A surface that mixes charged side chains, exposed backbone and small nonpolar patches poses an awkward chemical problem. A binder has to cover the greasy spots while giving the polar groups beside them partners as good as the water they lose. The site on structural protein P5 studied here was such a surface. Every structure and every effect on binding described below was computed, and none was measured.

The target sequence was: MSNVPRGIRNNNPGNIDYNPRNPWRGELAFDPSIEPRHSRFEQPEYGIRALFKLLRTYSTYAGKQGVGCGKIDTVEEIIERWAPAKDRNNTEGYINRVCKETGFGRRDCLDVYDKETAFKIAKAIVHVENGQQPYSDELFEKAWAML

The starting design, a 94-residue minibinder, was: MSEEEKKKLEELEKEIDKIMKEFKEELKKSKGKDDEKIIEKYKKKILKLRKKYGYPISVQVYVYEGKKGKIFWVDVTVWDEDGSKINFDYKFKL

The two are predicted to dock like this:
Amino acid sequence: MSNVPRGIRNNNPGNIDYNPRNPWRGELAFDPSIEPRHSRFEQPEYGIRALFKLLRTYSTYAGKQGVGCGKIDTVEEIIERWAPAKDRNNTEGYINRVCKETGFGRRDCLDVYDKETAFKIAKAIVHVENGQQPYSDELFEKAWAML
Amino acid sequence: MSEEEKKKLEELEKEIDKIMKEFKEELKKSKGKDDEKIIEKYKKKILKLRKKYGYPISVQVYVYEGKKGKIFWVDVTVWDEDGSKINFDYKFKL
């Protein structure tokens, strides 16, 4: 039995759901005999790129009134969308873990176009989603350069 | 993760493995007649482990109609003490 976490073996360390209406750069064809829910990428930089892209997309959506800068742009809001409690995720534990790892307050307004901010959030999400963060800074830089 | 937690999670995985083997056998015996009932029965068995082990656990079952039969994919997610996800995936072709 493979010990490789699901997101790592899919090259999708954010465990981003497959969505046929939103194909990602470097995404492999959907094959439910291999992975029935999450996107699979041909290389990990594409999965990390998708993670950064999704954070930016969230920052265009209206968030909670009076929270952050009014978009989905706080740890709390980002993670509530990433791992909703309605899907029986441990969303509060996830938020707390991301806050601890990044040093951000849960309702701090974040600028996901700022590279340092985006890297901190992305690495924390990878860590929670896979139980580890095995990717080099060079790989994150490569993914960032693709944006 | 502590050695004590690693041992606890290994025991949990073994128990999930056993439940999934029983699930597969019951699906085979039913020959496709009661899949939804059987799925709900075994999801409940997995969810009872939340109390026994003290971990948040979620279970998703995906059924895909392939050319050579049904594929059952079971995604069991356990949240460890540090708040990270651990996935135990099972695939049955029946």

The binder met the target with three strands. Its Y62, Y64, I71 and W73 lay against the target loop from P32 to R37, while its D75 and D89 paired with target arginines. Binder W79 rested on target N89, N90 and Y94, and the third strand ran past target V128 and E129. Each trial was compared with the reference, the best design up to that point, which at first was the starting design.

Trial 1 made W79M/S84T, and computed binding went down. In the reference, binder W79 covered the patch around target Y94, while binder S84 hydrogen-bonded to target R97 and touched V128. The variant could not be placed reliably, so its contacts were unknown. A flexible methionine may have been a poor substitute for the broad, flat ring of tryptophan.

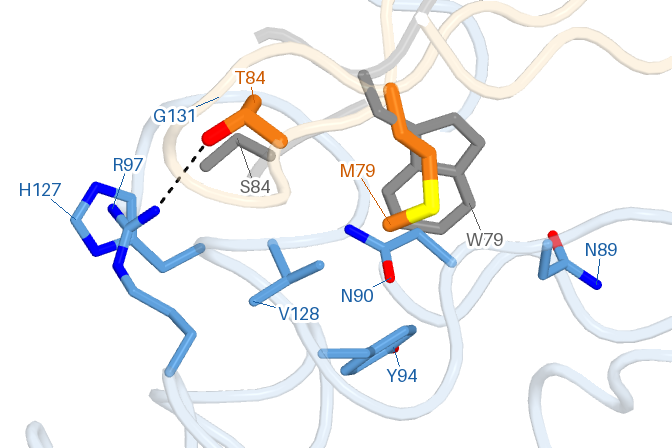
W79M/S84T near target N89, N90, Y94, R97 and V128, with old side chains in gray, new ones in orange and target residues in blue. The close-ups each come from a single predicted structure, whose polar contacts are dashed; the text goes by what most predictions agree on, which may be fewer bonds.

With R50K/D82E in trial 2, predicted binding stayed about level. Binder position 50, on the second helix, made no lasting target contact with either side chain. In a binder loop, E82 kept the backbone hydrogen bond to target R97 and added a salt bridge to it. Exposed ion pairs compete with water, which may explain why this one brought no evident benefit.

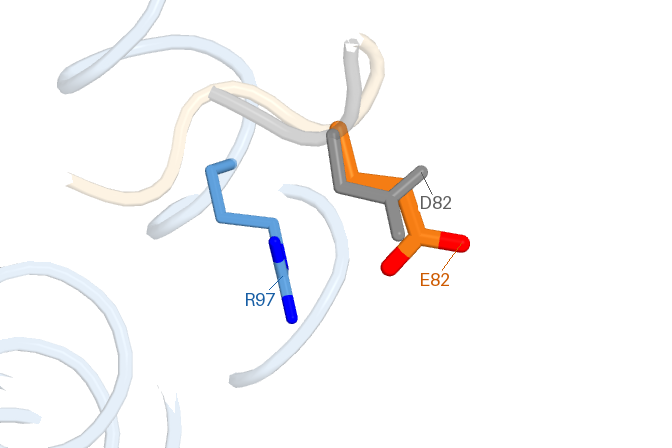
D82E beside target R97.

Trial 3, W79L/D89E, gave a predicted loss. It altered both the tryptophan on the binder's second strand and the third-strand aspartate that formed salt bridges with target R6 and R9. Leucine preserved nonpolar character and glutamate preserved charge, so shape or reach may have mattered, but no dependable bound structure emerged to show how.

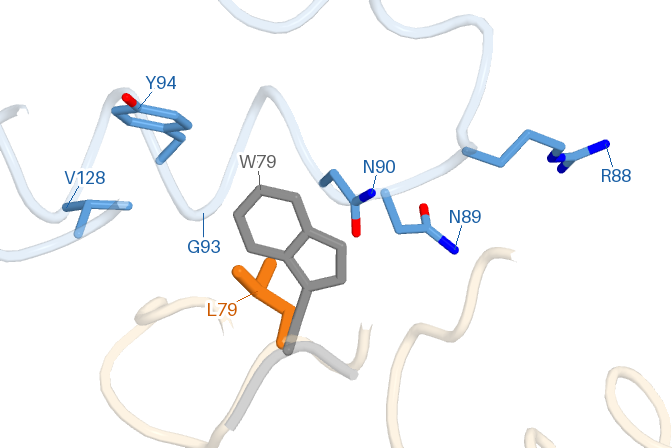
W79L among target R88, N89, N90, Y94 and V128.

W73I/W79T, in trial 4, lowered computed binding. Binder W73 had lain against target I34 and P36, and binder W79 against a separate patch. Both gave way to small, beta-branched residues, and the binding geometry became uncertain. Such residues generally suit a strand, but they probably could not cover the same target surface.

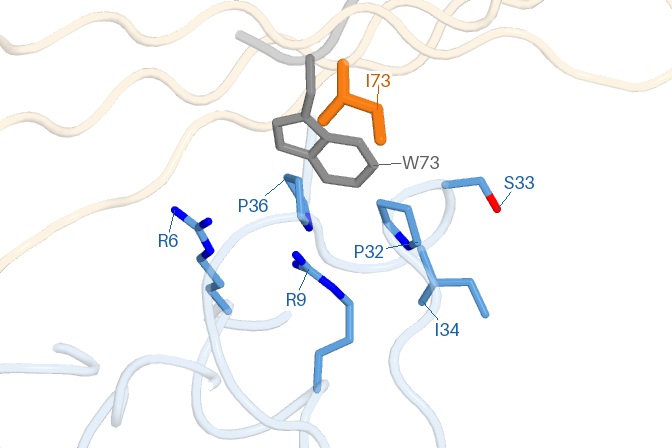
W73I near target P32, S33, I34 and P36.

Trial 5 introduced Y62R/K85T, and the predicted loss was large. Binder Y62 had packed against target P36 and R37, while binder K85 had made a salt bridge to target E129 and a backbone-to-backbone hydrogen bond with V128. The variant had no trustworthy placement. Putting a positive charge near target R37 and removing the partner of target E129 were both plausible costs.

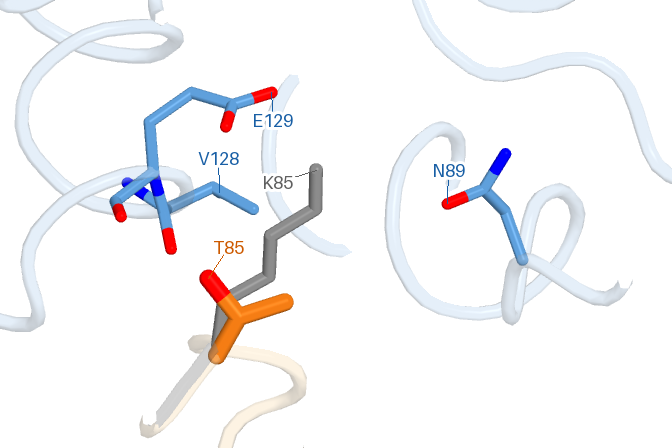
K85T, with the variant laid onto the earlier design's pose, near target N89, V128 and E129.

In trial 6, K85L/D89E sent computed binding down. Both mutations fell on third-strand residues that had formed salt bridges. Leucine could not offer a charge to target E129, and the longer glutamate may have fitted target R6 and R9 less well. With the complex poorly defined, neither explanation could be checked.

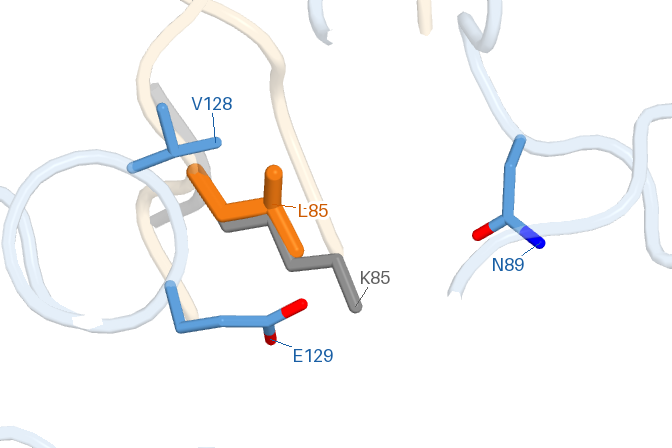
K85L alongside target N89, V128 and E129.

D89P/K91H followed in trial 7, with a predicted loss. Binder D89 had paired with target R6 and R9, and binder K91 had hydrogen-bonded to the backbone of target S33. No reliable new contacts could be read. Proline lacks both the charge and the backbone NH of aspartate, so it may have disturbed the strand as well as the pairing, while histidine has less reach than lysine.

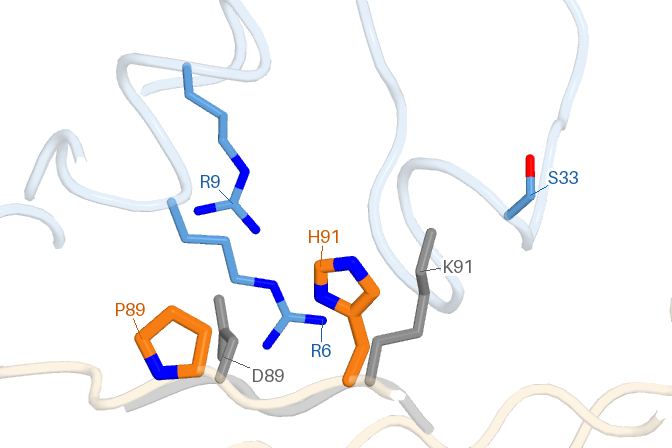
D89P/K91H with target R6, R9 and S33.

Trial 8 tested P56Q/N87W and left computed binding essentially unchanged. Binder loop position 56 only grazed the target before and after. Binder N87 had brushed target R6 and E129, whereas the tryptophan packed against target R6 and H38 and hydrogen-bonded to the E129 backbone. The richer contacts did not explain the flat result, and the mutations were not kept.

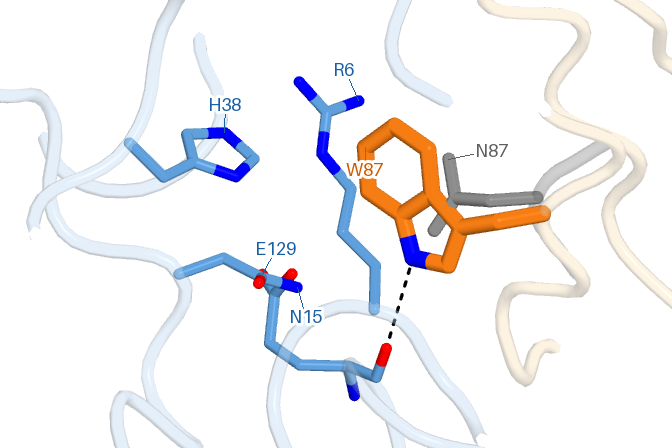
N87W among target R6, N15, H38 and E129.

K70R/S84T made little predicted difference in trial 9. Binder position 70 had no persistent contact in either form. Binder T84 gave up the serine's hydrogen bond to target R97 and packed against H127 as well as V128, while binder P56 settled against target N90. This looked like a roughly even trade of polar contact for packing, and the starting design remained the reference.

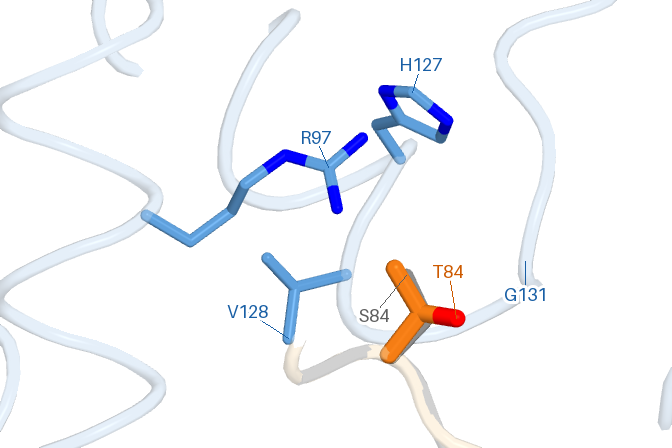
S84T near target R97, H127, V128 and G131.

Trial 10 combined W79N/K85Q, and computed binding fell sharply. Neutral amides replaced the binder ring that had covered target N89, N90 and Y94 and the binder charge that had met target E129. The variant found no convincing position on the target, plausibly because packing and charge pairing were weakened together.

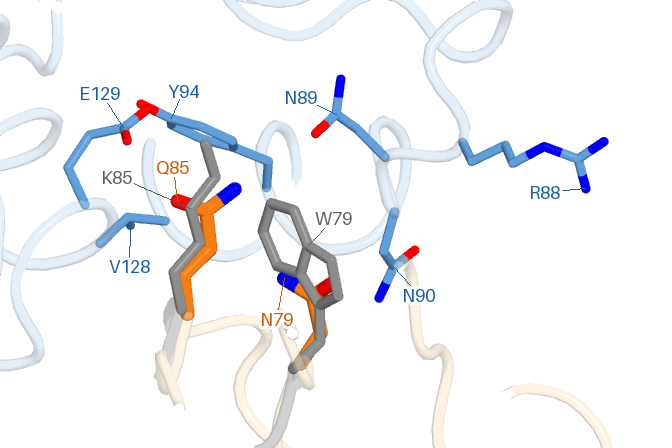
W79N/K85Q with target N89, N90, Y94, V128 and E129.

Trial 11 combined D80K/S84T, and computed binding rose sharply. Binder D80 had made no steady contact, and K80 only skimmed target G131. Binder T84 again exchanged the hydrogen bond to target R97 for packing against H127 and V128, and binder W79 now reached target V128 too.

Since S84T had changed little in the company of K70R, the gain probably involved D80K, alone or in concert with the threonine. The modest contact changes hardly accounted for its size, although the charge reversal may have suited the neighborhood of target E129. Both mutations were carried forward in the new reference.

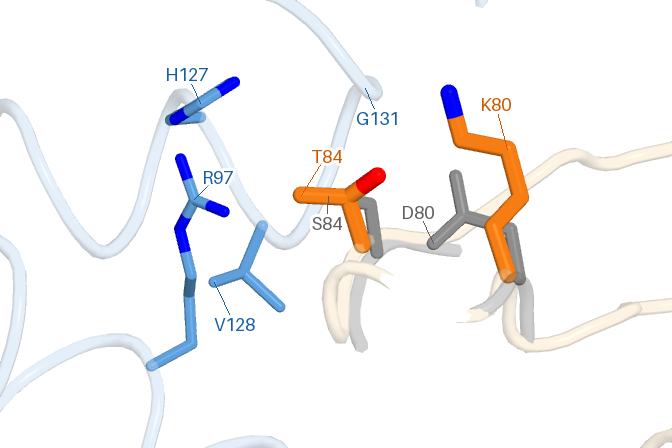
D80K/S84T with target R97, H127, V128 and G131.

W79Q/K85H brought a large predicted loss in trial 12. Binder W79 by now spanned target N89, N90, Y94 and V128, and binder K85 still paired with target E129. The variant's bound arrangement was unresolved, but glutamine offers much less surface and histidine is mostly uncharged at neutral pH, so both roles probably suffered.

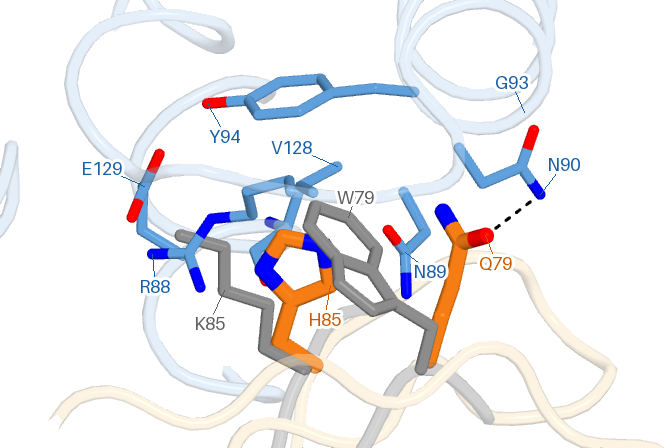
W79Q/K85H among target N89, N90, Y94, V128 and E129.

In trial 13, I71A/D82I drove computed binding far down. Binder A71 lost the contact that isoleucine had made with target S33. Binder I82 only brushed target R97, without the earlier backbone hydrogen bond, and binder W79 lost its contact with target V128. These changes hinted that the binder loop had shifted, though either mutation could have contributed to the loss.

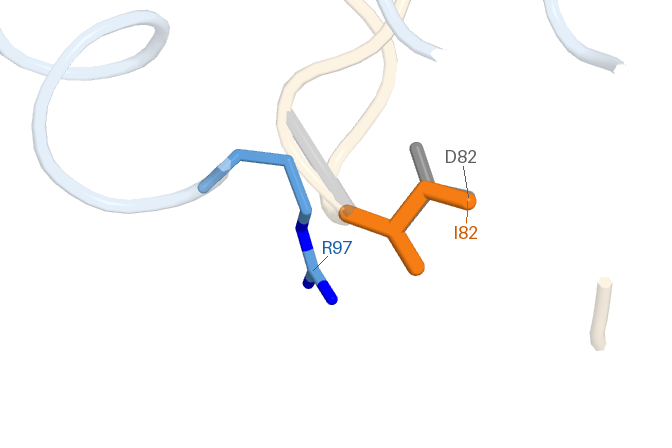
D82I beside target R97.

Trial 14, Q60F/G83N, produced a predicted gain. On the binder's first strand, Q60 had only glanced off target R37, D87 and R88, whereas F60 packed against target D87. Binder G83 had grazed target V128, and the asparagine now hydrogen-bonded to target N90 and lay against G93. Both mutations seemed to fill underused space, and they entered the reference together, their shares of the gain unknown.

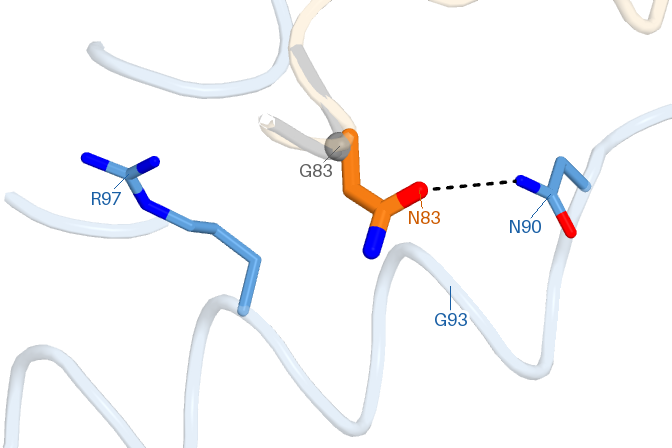
G83N near target N90, G93 and R97.

After E13K/F88A in trial 15, computed binding held about steady. Binder E13, on the first helix, had packed against target M1 and hydrogen-bonded to its backbone, and lysine kept only the packing. Binder A88 sat against target M1, which the phenylalanine had scarcely reached. The small changes may have offset each other, and the reference stayed as it was.

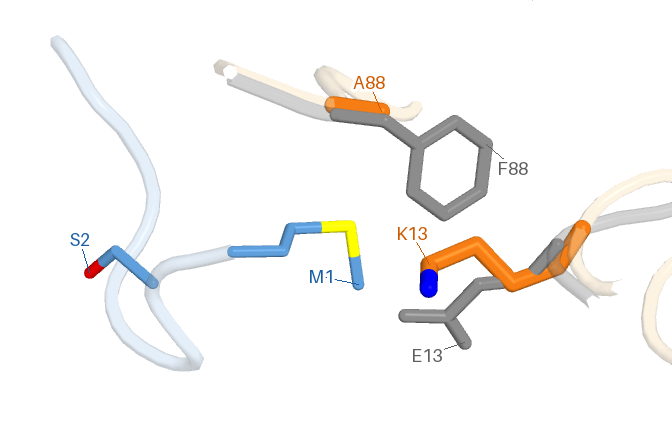
E13K/F88A beside target M1 and S2.

Trial 16 made E13S/T84S, and the result was a predicted loss. Binder S13 lost the hydrogen bond to target M1 and retained only a faint contact. Returning binder position 84 to serine preserved packing against target V128 but not H127. That fitted a useful role for the threonine methyl group, although the shorter side chain at position 13 could also have been responsible.

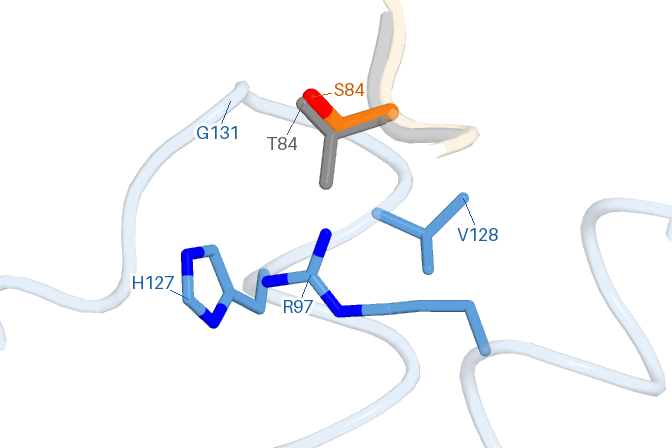
T84S near target R97, H127, V128 and G131.

With E13M/F88R in trial 17, computed binding declined. Both binder positions had touched target M1, position 88 only lightly, and neither new side chain held a steady target contact. Since trial 15 had tolerated replacing the same residues while keeping packing against target M1, losing that packing seemed a likelier cause than losing the hydrogen bond.

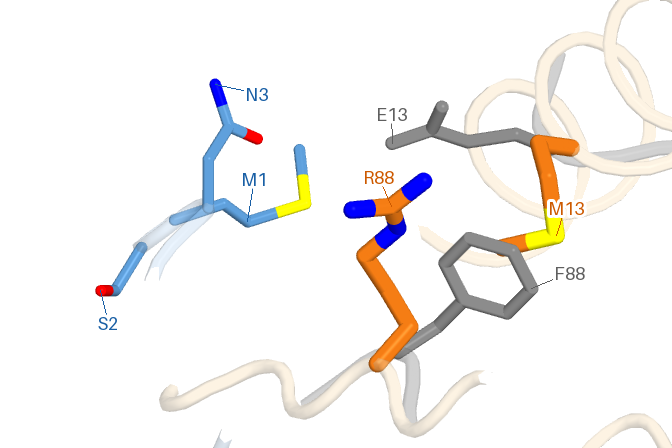
E13M/F88R near target M1, S2 and N3.

Trial 18 introduced S58Q/F60W, and computed binding went up. Binder S58 had rested against target R88. The longer glutamine kept that contact, packed against target N89, and hydrogen-bonded to both target N89 and the backbone of target D87. Binder W60 retained the contact with target D87 and extended to target R37. Greater reach from the first strand probably helped, through either mutation or both, and the pair was kept.

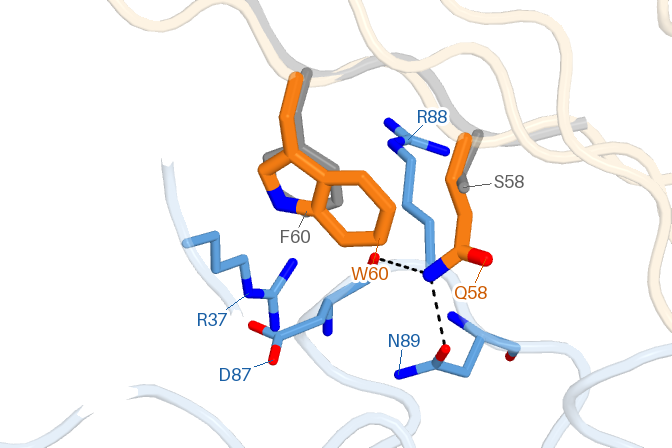
S58Q/F60W among target R37, D87, R88 and N89.

The design from trial 18 was the best overall, with a confidently modelled interface and a large predicted gain over the start. It carried S58Q/Q60W/D80K/G83N/S84T, and its sequence was: MSEEEKKKLEELEKEIDKIMKEFKEELKKSKGKDDEKIIEKYKKKILKLRKKYGYPIQVWVYVYEGKKGKIFWVDVTVWKEDNTKINFDYKFKL

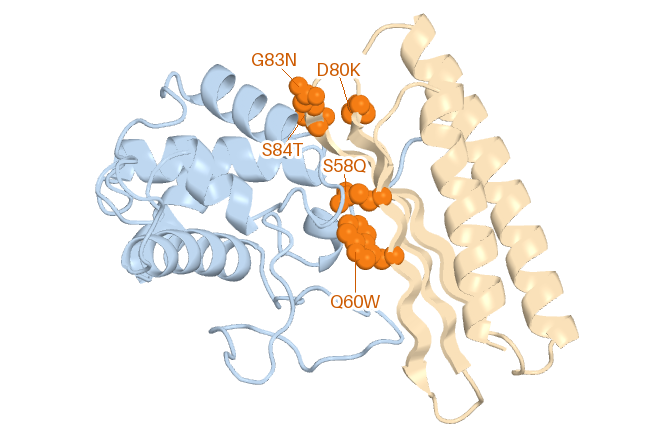
The whole final complex, with the target in pale blue, the binder in pale orange and the side chains that differ from the start as orange spheres.

Taken together, the predictions favored a binder that presented broad aromatic side chains with polar partners around them. Binder W79 covered target N89, N90, Y94 and V128, while binder Y62, Y64, I71 and W73 lined the loop around target P36. Among the charges, the favored design kept binder K85 opposite target E129, and binder D75 and D89 opposite target R6 and R9. It also retained backbone hydrogen bonds from binder positions 82 and 85 to target R97 and V128. The predicted gains came in pairs: lysine at binder position 80 with threonine at 84, an aromatic ring at 60 with asparagine at 83, and glutamine at 58 with a still larger ring at 60.

The predictions disfavored every variant that replaced binder W79, K85 or D89, even with a chemically similar residue, although each such mutation came with a second change. They also went against trimming binder I71 while making position 82 nonpolar, and against pairs that loosened contact with target M1. Extra contacts at binder positions 82 and 87 brought no clear predicted benefit. The favored approach was to preserve the aromatic cover and charge pairs, then extend packing and hydrogen bonding toward the target loop from D87 to N90.